Engineer: The binder covers a largely helical patch, with adjoining loops, on an HhH-GPD domain-containing protein from Glycine subgenus Soja.

The target sequence is: MSLLALLQDDKLEQESPEPVLDGLVRTVLSQNTTEANSQKAFASLKSSFPSWEHVLCAESKDVENVIRCGGLAPTKASCIKNVLRCLRERRGELCLEYLRDLSIDEIKAEISLVPKW

The starting nanobody is: QVQLVESGGGLVQAGGSLRLSCAASGFTFSDYSSWWYRQAPGKEREWVAAISSSGSEIWYADSVKGRFTISRDNAKNTVYLQMNSLKPEDTAVYYCNVDKFRGYGPYDSYWGQGTQVTVSA

This is the structural model for those sequences.
Amino acid sequence: MSLLALLQDDKLEQESPEPVLDGLVRTVLSQNTTEANSQKAFASLKSSFPSWEHVLCAESKDVENVIRCGGLAPTKASCIKNVLRCLRERRGELCLEYLRDLSIDEIKAEISLVPKW
Amino acid sequence: QVQLVESGGGLVQAGGSLRLSCAASGFTFSDYSSWWYRQAPGKEREWVAAISSSGSEIWYADSVKGRFTISRDNAKNTVYLQMNSLKPEDTAVYYCNVDKFRGYGPYDSYWGQGTQVTVSA
Repeated sequence: MSLLALLQDDKLEQESPEPVLDGLVRTVLSQNTTEANSQKAFASLKSSFPSWEHVLCAESKDVENVIRCGGLAPTKASCIKNVLRCLRERRGELCLEYLRDLSIDEIKAEISLVPKW
Repeated sequence: QVQLVESGGGLVQAGGSLRLSCAASGFTFSDYSSWWYRQAPGKEREWVAAISSSGSEIWYADSVKGRFTISRDNAKNTVYLQMNSLKPEDTAVYYCNVDKFRGYGPYDSYWGQGTQVTVSA
């Protein structure tokens, strides 16, 4: 799974008013599973953790358990936590809204700094 | 009865240090992640530092990185915030918060009453 492709596709479509980070996580959870299962996994994640900071601070196993119905839980949990770590370390807040204001080339440059996992 | 009691706040000059403690009782502290939040007058509460239940994950807000250190002692049911190189903008009420992942549904979450930290120029 290429995180760069997921970030780029989600931003370019801009089909939802939801926060960009939520959309990215939803896209990660949708890989290799049904829409019903991915929606359930996302809903479970949002109901289990009050914020992305809580997901970042959680034990990885807890995140895996919450999203297990979506399949590939260890890989998806690792991907989500890596995105959150990179975002915290680089920008100091767990927010991708600034991507809405960037050109396609700027977005490509920005997401090349995020681990491919 | 669940209790979280913060201590260690006070008045300190810029550049000084304080160590905050949060003593927990009435629950299994080692199951909970621990957080420090702060709220300055006229501002929304913001998280400052977080440590997972085992201590394996530790995170800081950018404004305090390199100056503040969170730690926990599960044997003493206590979480600490060592605050060095304090600045006037660190002036706030500091709150201890703990959260427990439940596996399904909402968290168990508890808050202390807060301790005032005032940093004079």

Numbering runs sequentially along each chain rather than by an antibody scheme. What lies on that surface?

Analyst: The target offers helical E53, H54, C57, K81, R85 and R88, plus loop residues F49, P50 and E59. All structures and binding outcomes here are computer predictions, not measurements.

Engineer: What does S52->N do in the binder's CDR2?

Analyst: Predicted binding is much weaker. The serine sits against target C57 and hydrogen-bonds to target E59. Asparagine may be too bulky there, though the mutant has no reliable pose to confirm that.

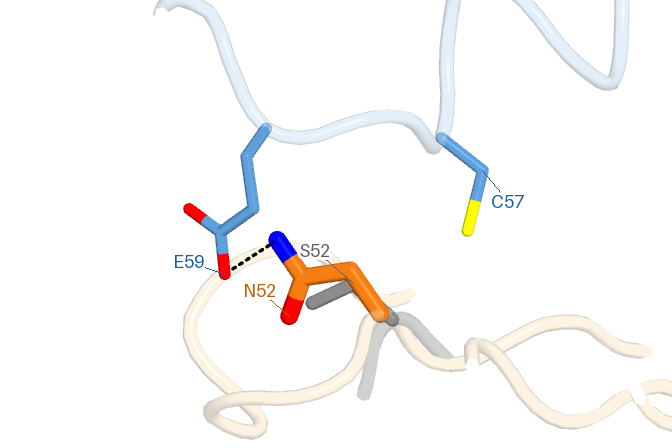
S52->N near target C57 and E59, with the old side chain gray, the new one orange and target residues blue. The close-ups each come from a single predicted structure, whose polar contacts are dashed; a bond that most other predictions lack is treated as absent in the text.

Engineer: And S53->T/Y107->K, in CDR2 and CDR3?

Analyst: The pair is expected to reduce affinity. Binder S53 only grazes target E59, while Y107 lies against target F49, P50 and H54. The mutant's placement is uncertain, and neither swap can be singled out.

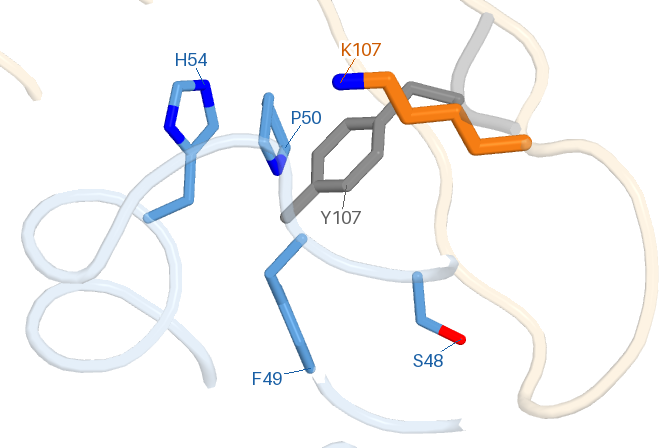
Y107->K beside target S48, F49, P50 and H54.

Engineer: How about S54->G/Y107->W?

Analyst: It comes out behind in the prediction, without a dependable pose. Glycine removes a hydroxyl from a binder residue that hydrogen-bonds to target E59, and tryptophan enlarges the ring beside target P50. Either could be responsible.

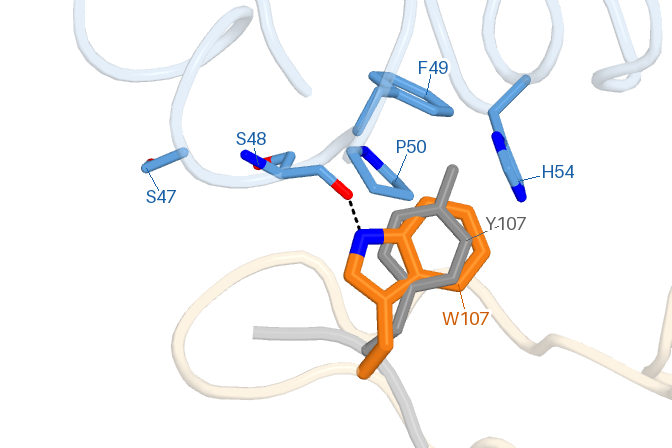
Y107->W with target S47, S48, F49, P50 and H54.

Engineer: What happens with E57->D/Y107->S?

Analyst: This is predicted to impair binding severely. Binder E57, in CDR2, touches target C57 and forms salt bridges with target K81 and R85. Both swaps shorten contacting side chains, and no convincing complex emerges.

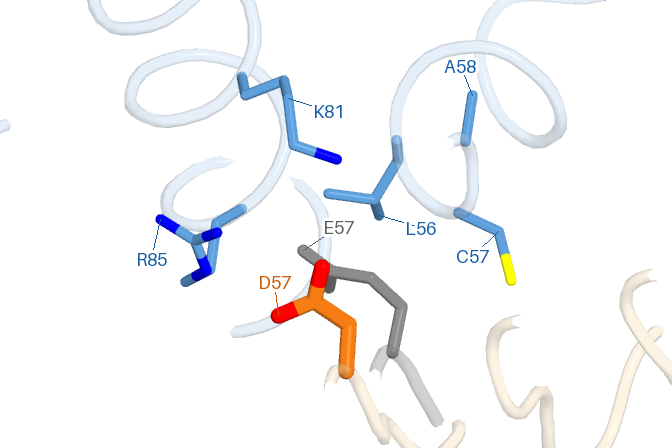
E57->D near target L56, C57, A58, K81 and R85.

Engineer: What about W35->Y in CDR1?

Analyst: It is predicted to be strongly deleterious. The tryptophan spans target E53, H54 and C57. Tyrosine's smaller ring probably cannot cover the same area, and the mutant's docking is unreliable.

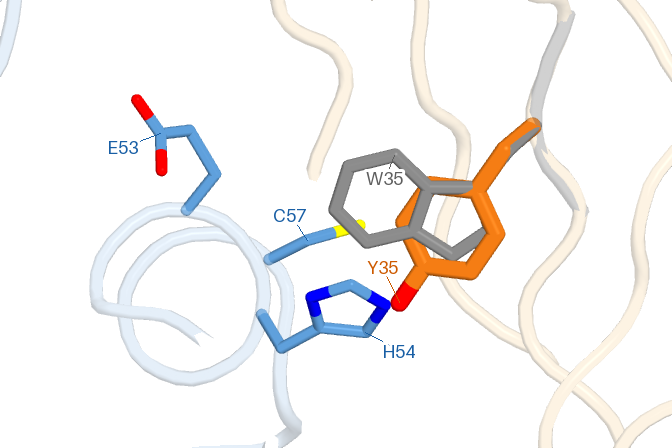
W35->Y laid onto the template's pose, with target E53, H54 and C57.

Engineer: And Y107->F alone?

Analyst: Predicted binding is far weaker, with no trustworthy pose. Only the hydroxyl goes, and the tyrosine shows no hydrogen bond to the target, so its contacts with target F49, P50 and H54 don't explain the drop.

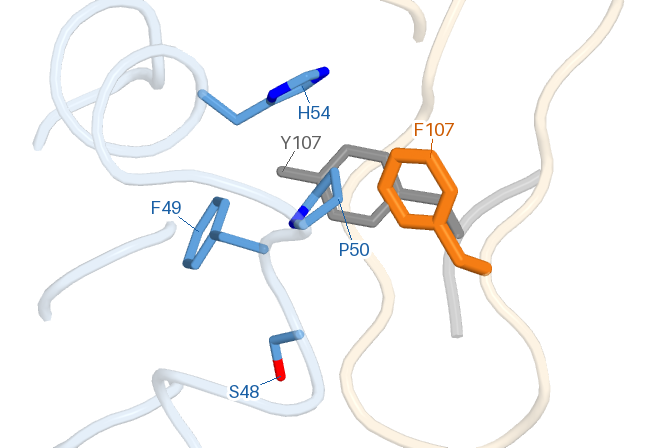
Y107->F beside target S48, F49, P50 and H54.

Engineer: How does E57->D fare by itself?

Analyst: It falls far behind in the prediction, and its position is unresolved. Aspartate keeps the charge but is one carbon shorter, which suggests the acid needs glutamate's reach to meet target K81 and R85.

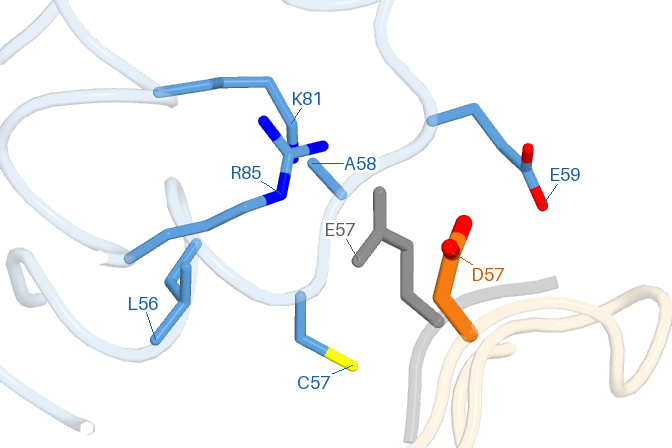
E57->D laid onto the template's pose, with target C57, E59, K81 and R85.

Engineer: What does F101->R do in CDR3?

Analyst: It is expected to reduce affinity sharply. The phenylalanine nestles among target S48, F49, D62 and V66. A flexible, charged chain presumably suits this partly hydrophobic site poorly, despite the nearby acid; no firm pose results.

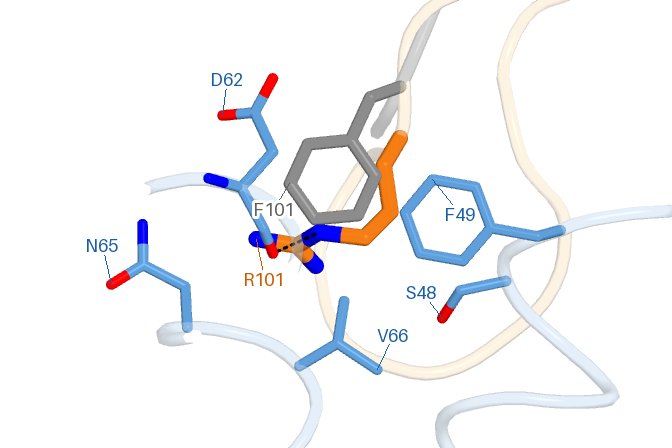
F101->R among target S48, F49, D62, N65 and V66.

Engineer: And G55->S/D99->N, in CDR2 and CDR3?

Analyst: The pair is predicted to improve binding and becomes the template. Binder position 55 goes from no steady contact to brushing target E59. Position 99 gives up its hydrogen bond and close fit with target H54, keeping a light touch. Binder S53 gains a backbone hydrogen bond to E59, while S52 loses contact with target C57. A better grip on E59 may explain it, but neither swap is isolated.

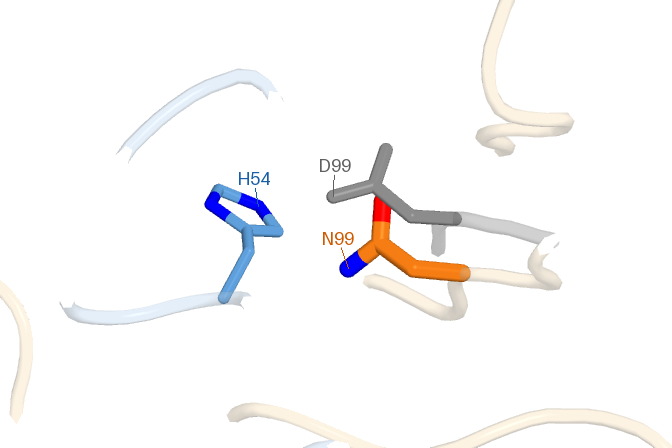
D99->N beside target H54.

Engineer: What about S53->P/E57->D on that template?

Analyst: Predicted binding is much weaker, and the pose is doubtful. Proline lacks both the backbone NH and the hydroxyl that serine can offer target E59. However, E57->D was already very costly in the earlier prediction, so proline's share is unknown.

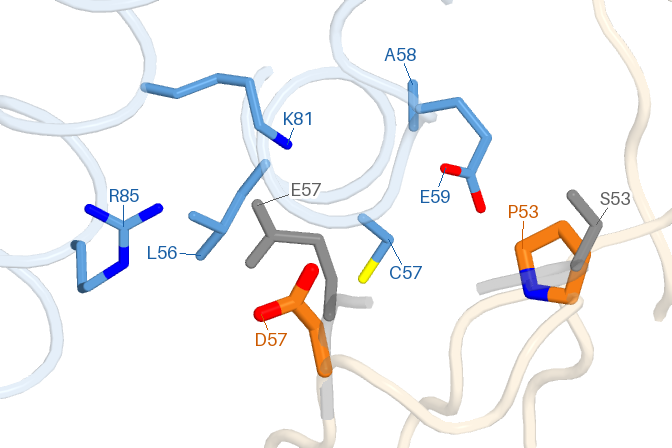
S53->P/E57->D near target C57, E59, K81 and R85.

Engineer: And Y107->R?

Analyst: It is expected to enhance affinity, so it is carried forward. Of the tyrosine's partners, target F49, P50 and H54, arginine keeps only P50, while binder F101 gains target A58. The loop may settle differently, but the contacts don't clearly explain the gain.

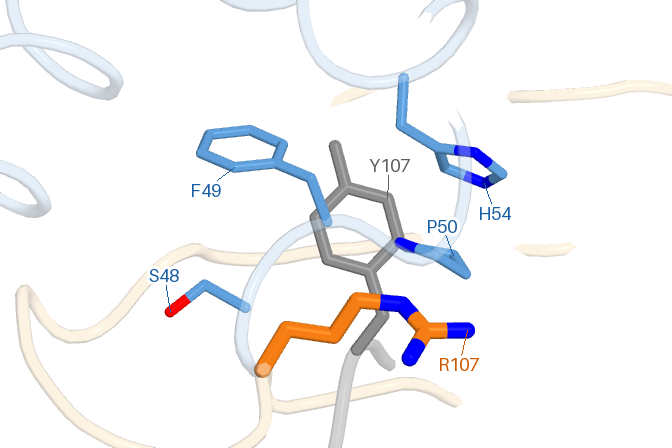
Y107->R with target S48, F49, P50 and H54.

Engineer: How does F101->M compare?

Analyst: It is predicted to be deleterious. Methionine still meets target S48 and F49 but loses A58. A flat ring probably fills this space better than a flexible chain.

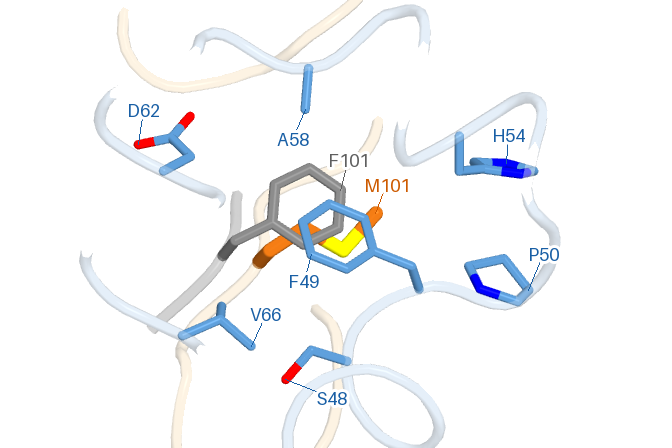
F101->M among target S48, F49, H54, A58, D62 and V66.

Engineer: What about S34->A/S56->G, in CDR1 and CDR2?

Analyst: Together they are predicted to impair binding. Binder position 34 has no lasting target contact either way. Glycine at 56 loses the serine's hydrogen bond to target E59, and binder F101 slips off target A58. The missing bond is a plausible cause, though the swaps aren't separated.

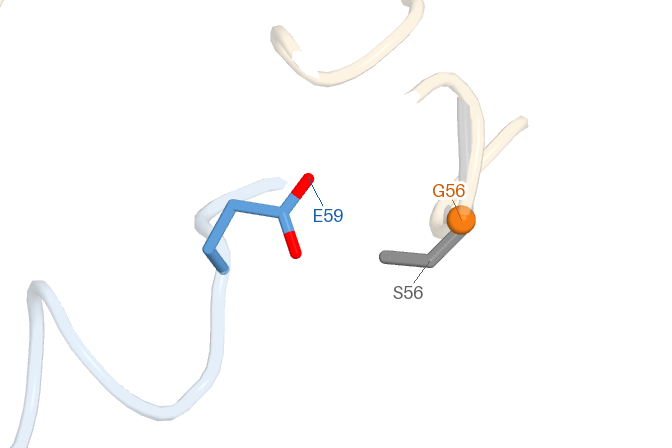
S56->G beside target E59.

Engineer: And R107->S?

Analyst: That comes out behind in the prediction. Arginine rests on target P50, whereas serine merely skims target S48, and binder F101 again loses target A58. Serine seems too short to reach P50.

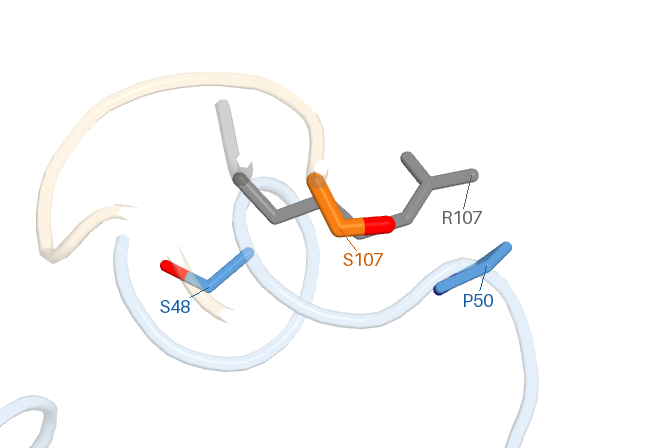
R107->S near target S48 and P50.

Engineer: What does P106->H do in CDR3?

Analyst: It is predicted to be neutral, and the template stays. Proline's faint contact with target S47 disappears, while binder Y104 gains a backbone hydrogen bond to target S44. Position 106 appears peripheral.

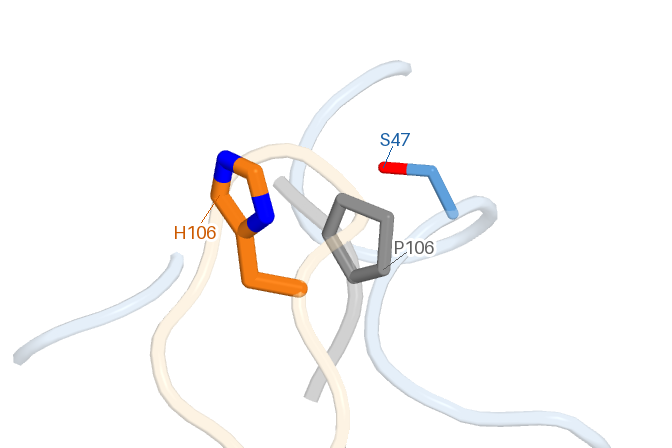
P106->H beside target S47.

Engineer: How about W35->Y/E57->G?

Analyst: Expected affinity drops steeply, with no credible pose. The mutant shrinks the ring over target E53, H54 and C57 and removes the acid that pairs with target K81 and R85. Their separate costs can't be read here.

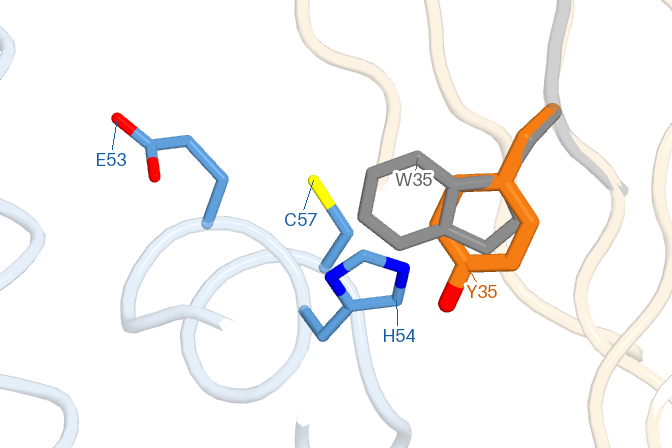
W35->Y laid onto the template's pose, with target E53, H54 and C57.

Engineer: And W35->N?

Analyst: This is predicted to impair binding greatly, and the binder has no settled placement. Small, polar asparagine offers little of tryptophan's broad face to target H54 and C57, consistent with a need for the large ring.

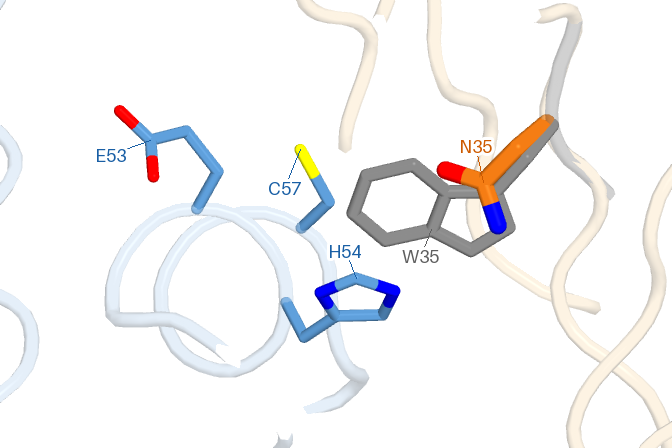
W35->N laid onto the template's pose, with target E53, H54 and C57.

Engineer: What about E57->L?

Analyst: It is predicted to be highly deleterious, with an uncertain pose. Leucine might still touch target C57 but cannot form salt bridges with K81 and R85. Taken with aspartate, this suggests both charge and length matter.

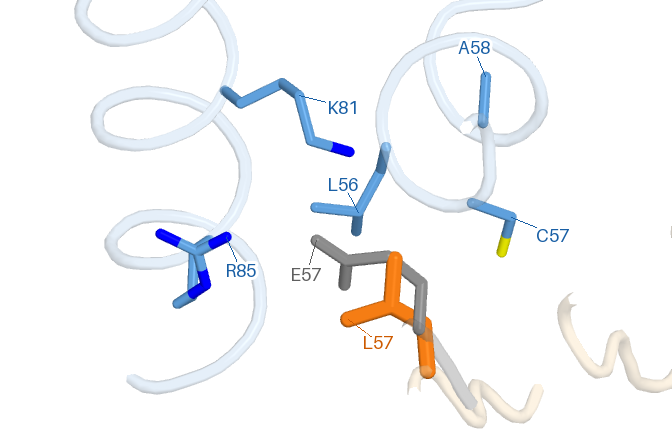
E57->L near target L56, C57, A58, K81 and R85.

Engineer: And F101->Y?

Analyst: Predicted binding is stronger, and the swap is kept. Tyrosine retains target F49 and A58, exchanges S48 for target D62, and hydrogen-bonds to target H54. Binder D62 also gains a salt bridge with target R88, and binder R107 reaches H54. The hydroxyl plausibly adds a polar anchor while preserving the ring's fit.

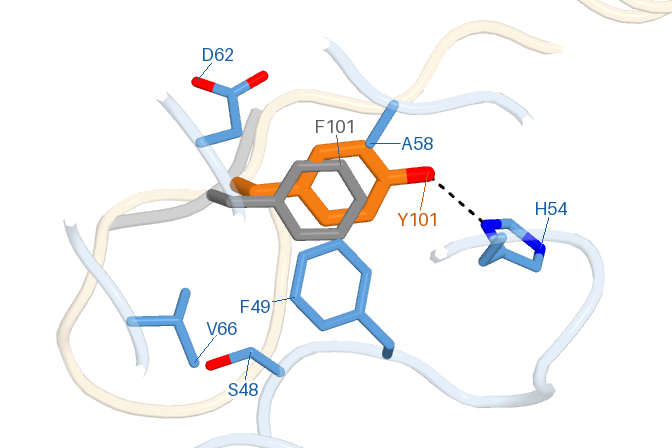
F101->Y among target S48, F49, H54, A58, D62 and V66.

Engineer: Which design is best overall?

Analyst: The one carrying G55->S/D99->N/F101->Y/Y107->R. Its predicted binding is far stronger than the starting nanobody's, and its interface is modelled with confidence.

Its sequence is: QVQLVESGGGLVQAGGSLRLSCAASGFTFSDYSSWWYRQAPGKEREWVAAISSSSSEIWYADSVKGRFTISRDNAKNTVYLQMNSLKPEDTAVYYCNVNKYRGYGPRDSYWGQGTQVTVSA

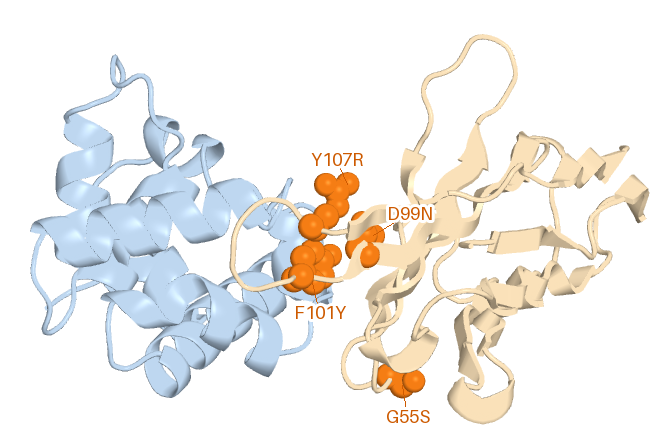
The final complex, with the target pale blue, the binder pale orange and side chains that differ from the start as orange spheres.

Engineer: So what does this target want from a binder?

Analyst: The predictions favor tryptophan at binder position 35, covering target E53, H54 and C57, and glutamate at 57, reaching target K81 and R85. They favor small hydrogen-bonding side chains around target E59, supplied by binder S52, S53, S54 and S56, although only position 52 is tested alone.

In CDR3, they favor an aromatic ring at 101, preferably tyrosine, and arginine at 107 against target P50. Binder S55 and N99 are supported only as a pair. Binder W47, W59 and D62 also engage target R88, but no mutant probes them.

The predictions argue against shrinking binder W35, shortening or neutralizing binder E57, putting asparagine at 52, removing the ring at 101, or placing phenylalanine or serine at 107.